Changes to a minibinder against Caenorhabditis elegans R07B1.6

Target, the uncharacterized protein R07B1.6: MHLFFAHILAVSIVVRITDSCAATSGTTTTTIAPTTCTTCTTDLIGIVTGNDGDMTPTSAITADANGCSVITYTCERTPVVATDVVLITFYSDSQNPTDVGTENGVGTANVVMNCVNGQWVKEGIVINDVECQIIT

Starting minibinder: VSPKIKELFIDLLLIIKFFDTGIPYSPENGMEAIRFYLEVVRKLEKEIKKLSGEEKRFAKRILEKFKKHFMRNKKFRKAYSLVVQ

The two are predicted to dock like this:
């Protein structure tokens, strides 16, 4: 059963290894004054706690090619345990949890959001909460 | 959770990678991945049923998050409809 997927996983690992910390360069950016794409802060995202498996994710804010803010939440144990099953869930409203989606991984998982009009947005939806869960 | 349940969740992650990368993708490989998905889910539900208390709720919640993640994928939905009519 696992033979069919062993080569697929190996290909995925190789692709991930080539994801170095290289900045994406834009040829030219045409910006009218950056209205509110640089004003987003980490305190706009609530961290869900108290559920089984919950951990506090780490975050980092960087700039995209247009100079707009991008936040990356990373869910992992320190140090990374390569056999952990990791989920990071992003919500519009965690108290009315129609979860918007999850990112997942083995050992680590990340979610990336863009600052749009002063709000963190993923796939066109404002995200207000994240939840990092690890199955150890 | 038990090592068996954890391995089954890792199998779900492998299936996610298949539908995310799709290399080499074919309708036949997609349908085979769906049959594997269904078997992994069946085994997970069986193992989770043996759990109790908070561990059972946790494992069930994680499985439901995986199921929702799969259903957001267009390739997965297409292959799923070919297998589960």
């Amino acid at each position: 059963m696992h033979l069919f997927f062993a080569h697929i996983l190996a290909v995925s690992i190789v692709v991930r290894i080539t994801d170095s910390c290289a900045a994406t360069s834009g040829t030219t950016t045409t910006t009218i004054a950056p209205t509110t794409c640089t004003t987003c802060t980490t305190d706009l995202i609530g961290i869900v706690t108290g559920n089984d498996g919950d951990m506090t994710p780490t975050s980092a804010i960087t700039a995209d090619a247009n100079g707009c803010s991008v936040i990356t939440y990373t869910c992992e144990r320190t140090p990374v345990v390569a056999t952990d099953v990791v989920l990071i869930t992003f919500y519009s409203d965690s108290q009315n949890p129609t979860d918007v989606g999850t990112e997942n991984g083995v050992g680590t998982a990340n979610v990336v959001m863009n600052c749009v009009n002063g709000q963190w947005v993923k796939e066109g939806i404002v995200i207000n909460d994240v939840e990092c869960q690890i199955i150890t | 959770v038990s090592p068996k349940i954890k391995e089954l969740f890792i199998d779900l992650l492998l299936i996610i990678k298949f539908f995310d990368t799709g290399i080499p993708y074919s309708p036949e490989n997609g349908m085979e991945a769906i049959r594997f998905y269904l078997e992994v889910v069946r085994k997970l539900e069986k193992e989770i049923k043996k759990l109790s208390g908070e561990e059972k709720r946790f494992a069930k919640r994680i499985l439901e998050k995986f199921k929702k993640h799969f259903m957001r994928n267009k390739k997965f939905r297409k292959a799923y409809s070919l297998v589960v009519q």

All structures and binding outcomes described here were predicted by computation, not measured.

Round 1 made two changes in the binder's third helix, I62H and K65Q, and computed binding went down sharply. I62 had rested against the target's L87, Q133 and I135, while K65 had hydrogen-bonded to target T89 and Q133 and formed a salt bridge with E131. The variant could not be placed reliably on the target, so its contacts were unknown. Losing a hydrophobic side chain, a positive charge or both may have been responsible. The starting design remained the parent, the best design so far, on which each round was built.

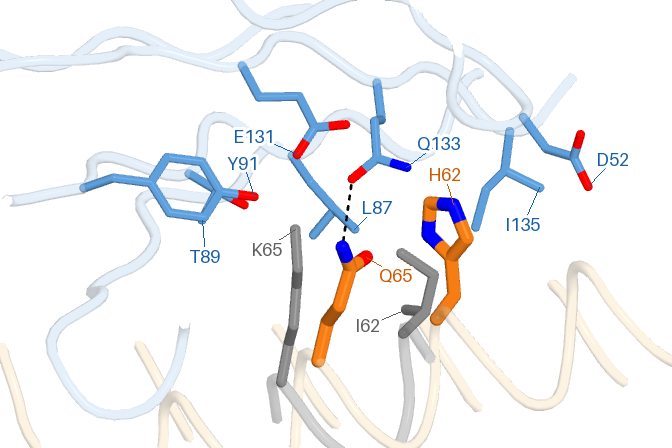
Binder changes I62H and K65Q, with old side chains in gray, new ones in orange, and target residues including L87, E131 and Q133 in blue. These views use one predicted model apiece and draw its polar contacts as dashes; the text follows the consensus of the predictions, so the two can differ.

Round 2 paired K17Q in the first helix with K68R in the third, and the pair was predicted to be tolerated, without benefit. K17 had no lasting partner, whereas Q17 leaned on the target's R16. R68 preserved the positive charge and the salt bridge to target D99. New contacts also appeared along the first helix, but they brought no gain, and neither change was kept.

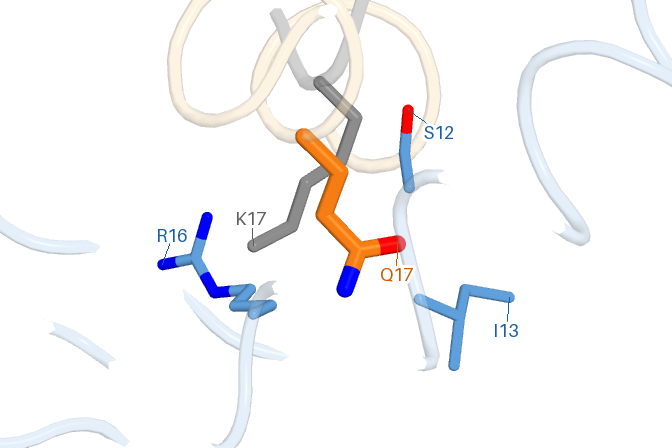
Binder change K17Q beside target S12, I13 and R16.

In round 3, L13V and K17Q, both in the first helix, left computed binding about level. L13 had touched the target's V85, N104, G105 and V106, and the shorter valine reached only G105 and V106. This time Q17 found no regular partner. Leucine's extra reach appeared dispensable, but the parent stayed.

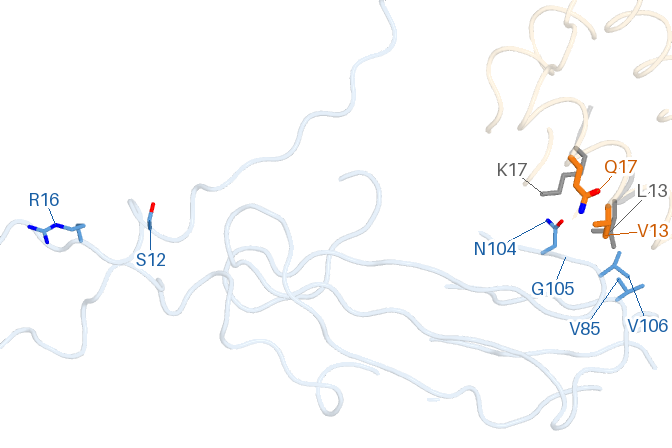
Binder changes L13V and K17Q with target R16, V85 and N104 to V106.

Round 4 combined D11L in the first helix with F36W in the second, and the variant was expected to bind about as well as the parent. Neither position engaged the target consistently before or after, so the larger hydrophobic surfaces probably had little to rest on. Both changes were dropped.

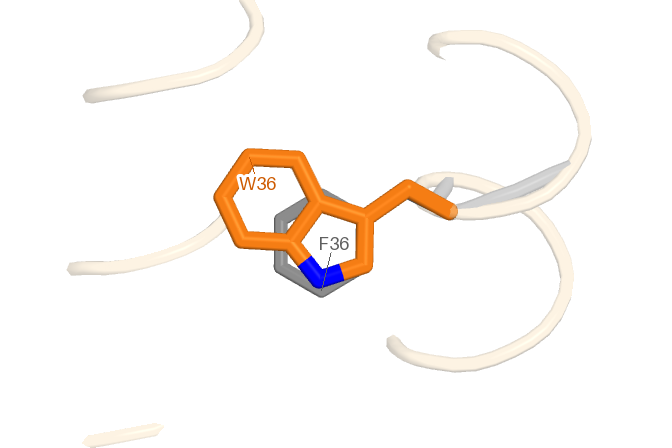
Binder change F36W, with the old binder laid onto the new pose and no target residue near enough to draw.

Round 5 tried F58M alone, in the third helix, and it was predicted to be tolerated. The ring had lain against the target's D52, G53 and I135, while methionine retained only D52. The binder's R57 gained a salt bridge to D52, which may have offset the loss. With no net advantage, F58 remained.

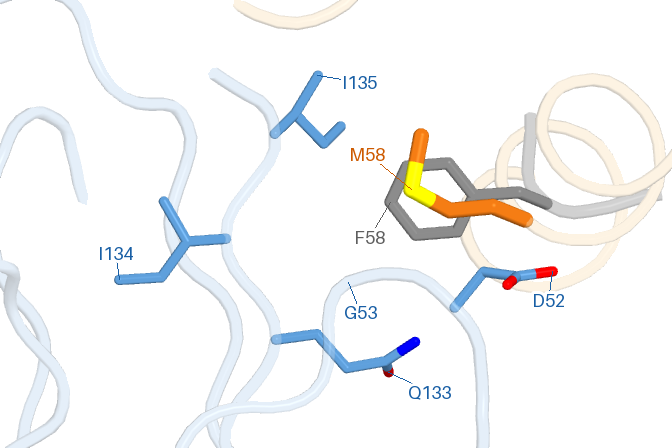
Binder change F58M near target D52, G53 and I135.

Round 6 introduced I10R in the first helix and A59L in the third, which together were predicted to strengthen binding greatly. I10 had touched the target's V85. Arginine instead lay against V106 and hydrogen-bonded to the backbone of T83, a role suited to a long side chain with a polar tip. A59 had made no lasting contact, but leucine reached the target's hydrophobic I135. Either change could have driven the gain, and both passed into the new parent.

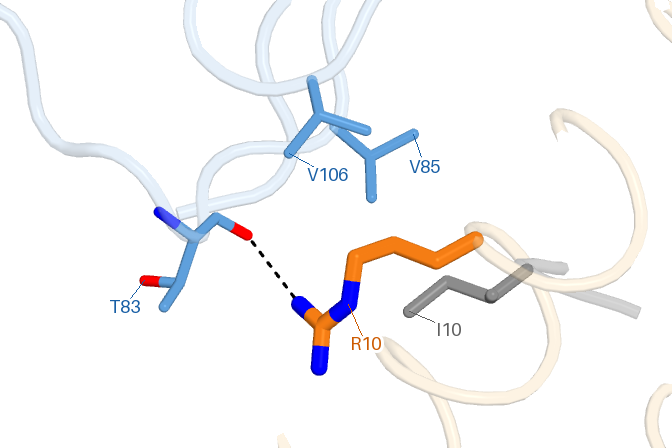
Binder change I10R with target T83, V85 and V106.

In round 7, R72I in the third helix was predicted to weaken binding. Arginine had formed a salt bridge with the target's D99, hydrogen-bonded to the backbone of D99 and V100, and rested on V100 and G101. Isoleucine only grazed V100. This stretch of the target seemed to favor a long hydrogen-bond donor over a short hydrocarbon, and R72 was retained.

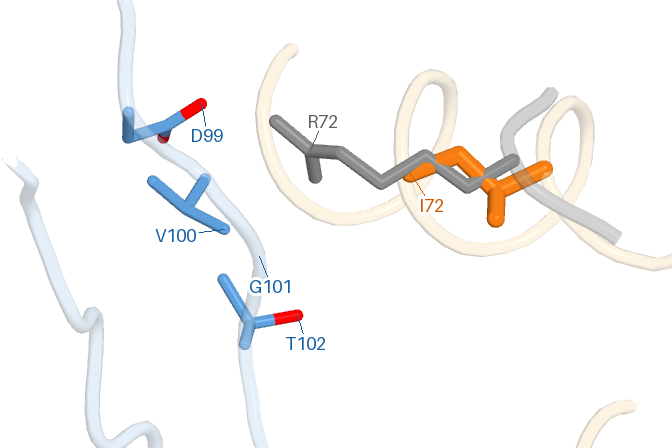
Binder change R72I beside target D99 to T102.

Round 8 brought L13F to the first helix and F36Y to the second, and computed binding hardly moved. F13 covered the same target residues as leucine, N104 to V106, suggesting that extra bulk offered little there. In this parent F36 had touched the target's H2 and F5, and tyrosine gave up those contacts at no evident net cost. Neither change was adopted.

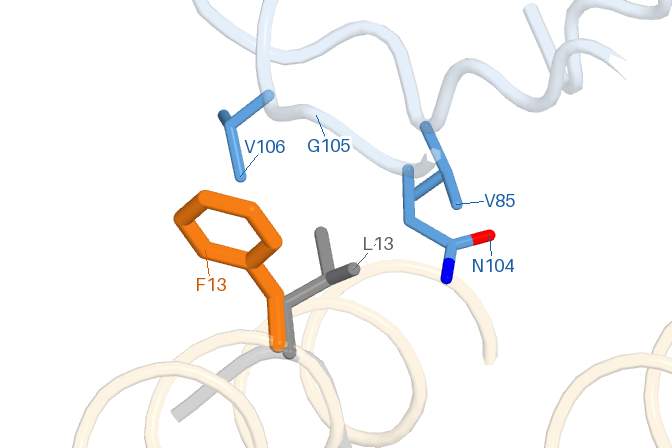
Binder change L13F with target V85 and N104 to V106.

Round 9 placed R57N and K65V in the third helix, a combination predicted to be severely damaging. Neutral asparagine lost the salt bridge to the target's D52. Valine touched target L87 and T102, but could not supply lysine's hydrogen bonds to T89, Y91 and Q133 or its salt bridge to E131. The binder also shifted on the target. Removing positive charges that faced acidic residues was a plausible cause, though the share of each change was unknown. The parent stood.

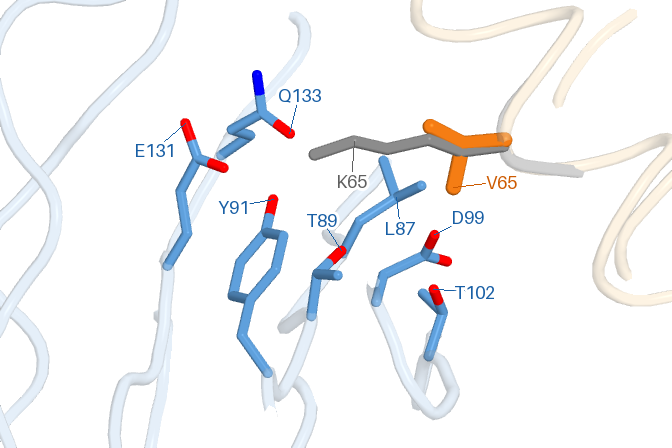
Binder change K65V among target L87, T89, Y91, E131 and Q133.

Round 10 made F9L in the first helix and R61Y in the third, and the result was expected to be a weaker binder. F9 had spanned the target's V85 and I135, whereas leucine reached only V85. R61 had touched target N51 and paired with the charge of E131, while tyrosine merely brushed Y91, E131 and Q133. Either the reduced hydrophobic cover or the missing salt bridge could have explained the decline, and both changes were discarded.

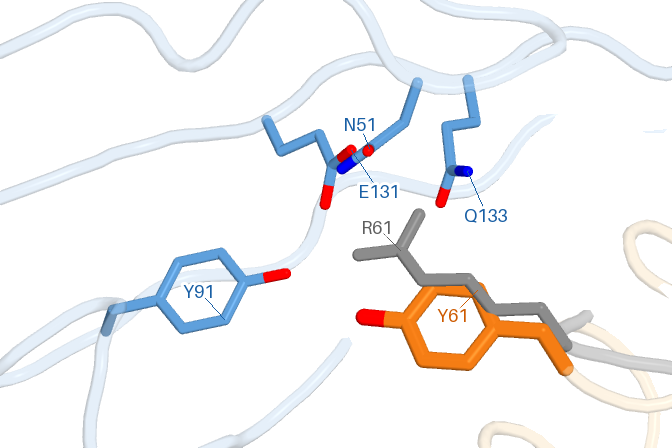
Binder change R61Y near target N51, Y91, E131 and Q133.

In round 11, the single change I62M in the third helix sent computed binding up. In the parent, isoleucine had contacted the target's L87 and Q133. Methionine held both and extended to I135, probably because its longer, unbranched chain could follow the surface of these strands more closely. M62 was carried forward.

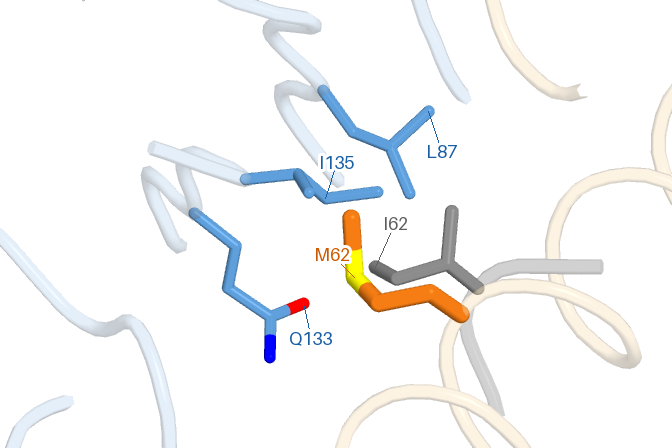
Binder change I62M with target L87, Q133 and I135.

Round 12 combined L13V and T21S in the first helix, and they were predicted to leave binding much the same. Valine stayed on the target's G105 and V106 but let go of N104. Neither threonine nor serine at binder position 21 had a consistent partner. The parent was unchanged.

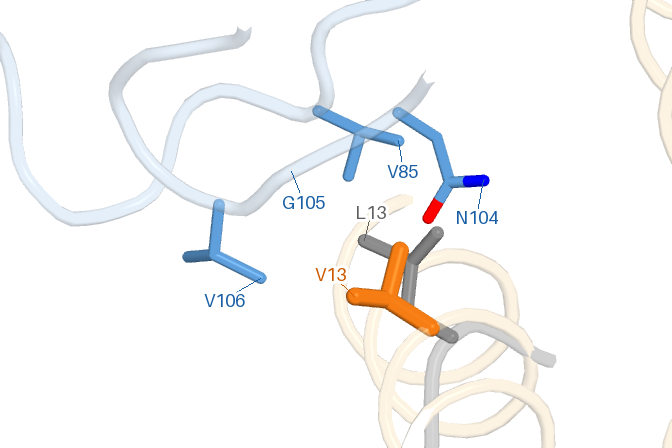
Binder change L13V beside target V85 and N104 to V106.

Round 13 combined L13V and I16A in the first helix, and they were predicted to be slightly advantageous. Valine kept leucine's contacts with the target's N104 to V106, and alanine, like isoleucine before it, only skimmed N104. The binder's K17 gained a hydrogen bond to the backbone of N104, perhaps because smaller neighbors let it approach. Earlier pairs containing L13V had been neutral, which hinted at a role for I16A, but that change was never tried alone. Both entered the parent.

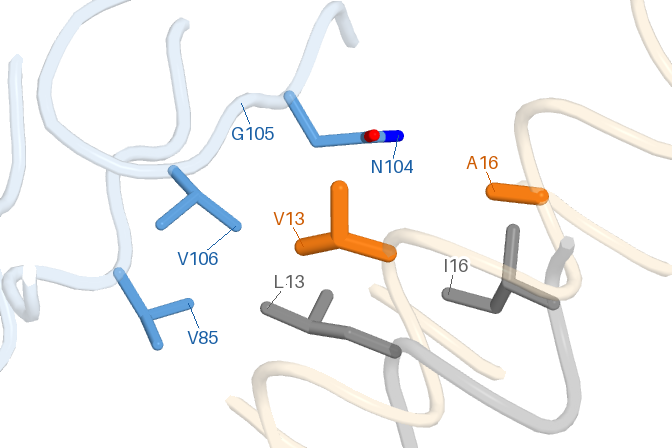
Binder changes L13V and I16A with target V85 and N104 to V106.

Round 14 put F58M and K65L in the third helix, and computed binding went down. Methionine kept the target's D52 and G53 but lost I135. Leucine stayed against target L87, without lysine's hydrogen bonds to T89 and Q133 or its salt bridge to E131. Since F58M alone had been neutral in an earlier parent, K65L or the combination was the likelier cause. Neither was kept.

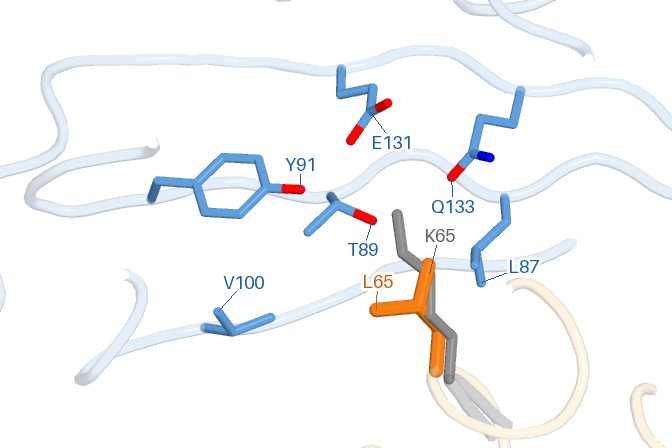
Binder change K65L near target L87, T89, E131 and Q133.

Round 15 put E54K and K65L in the third helix, and the pair was predicted to be tolerated, with no gain. Leucine again retained only the target's L87. E54 had sat close to the like charge of target D52, whereas K54 made only glancing contact with it. Relief of that repulsion may have balanced the lost polar contacts, although E54K was not tested separately. K65 was thus replaceable in at least this setting, but the parent stayed.

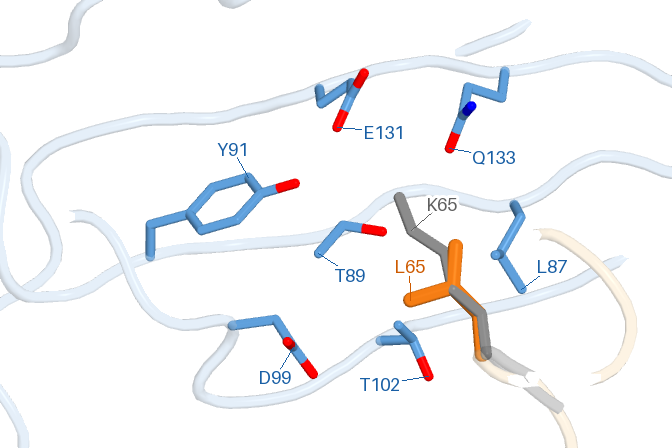
Binder change K65L with target L87, T89, Y91, E131 and Q133.

The best design overall came from round 13. It carried I10R, L13V, I16A, A59L and I62M, had a confidently modelled interface, and was expected to be a far stronger binder than the start.

Final minibinder: VSPKIKELFRDLVLIAKFFDTGIPYSPENGMEAIRFYLEVVRKLEKEIKKLSGEEKRFLKRMLEKFKKHFMRNKKFRKAYSLVVQ

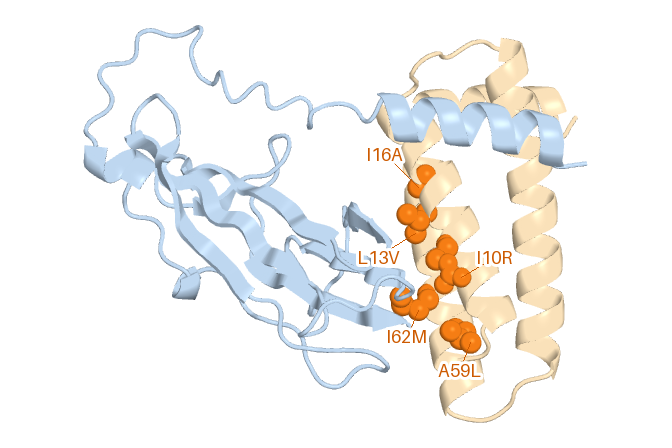
The whole final complex, with the target in pale blue, the binder in pale orange, and side chains that differ from the start as orange spheres.

Taken together, the predictions favored hydrophobic cover over the target's V85, L87 and I135, supplied by the binder's F9, F58, L59, M62 and F66. Methionine at position 62 was the only gain traced to a single change. Around that patch, they favored long, positively charged binder side chains: R10 at the backbone of target T83, R57 at D52, K65 at T89, Q133 and E131, and R72 at the V100 backbone. Binder position 13 accepted valine, leucine or phenylalanine, with a slight edge for valine alongside A16. The predictions argued against isoleucine at 72 and, less certainly because the changes came in pairs, against histidine at 62, leucine at 9, tyrosine at 61, and removing the charge at 57 or 65 without compensation.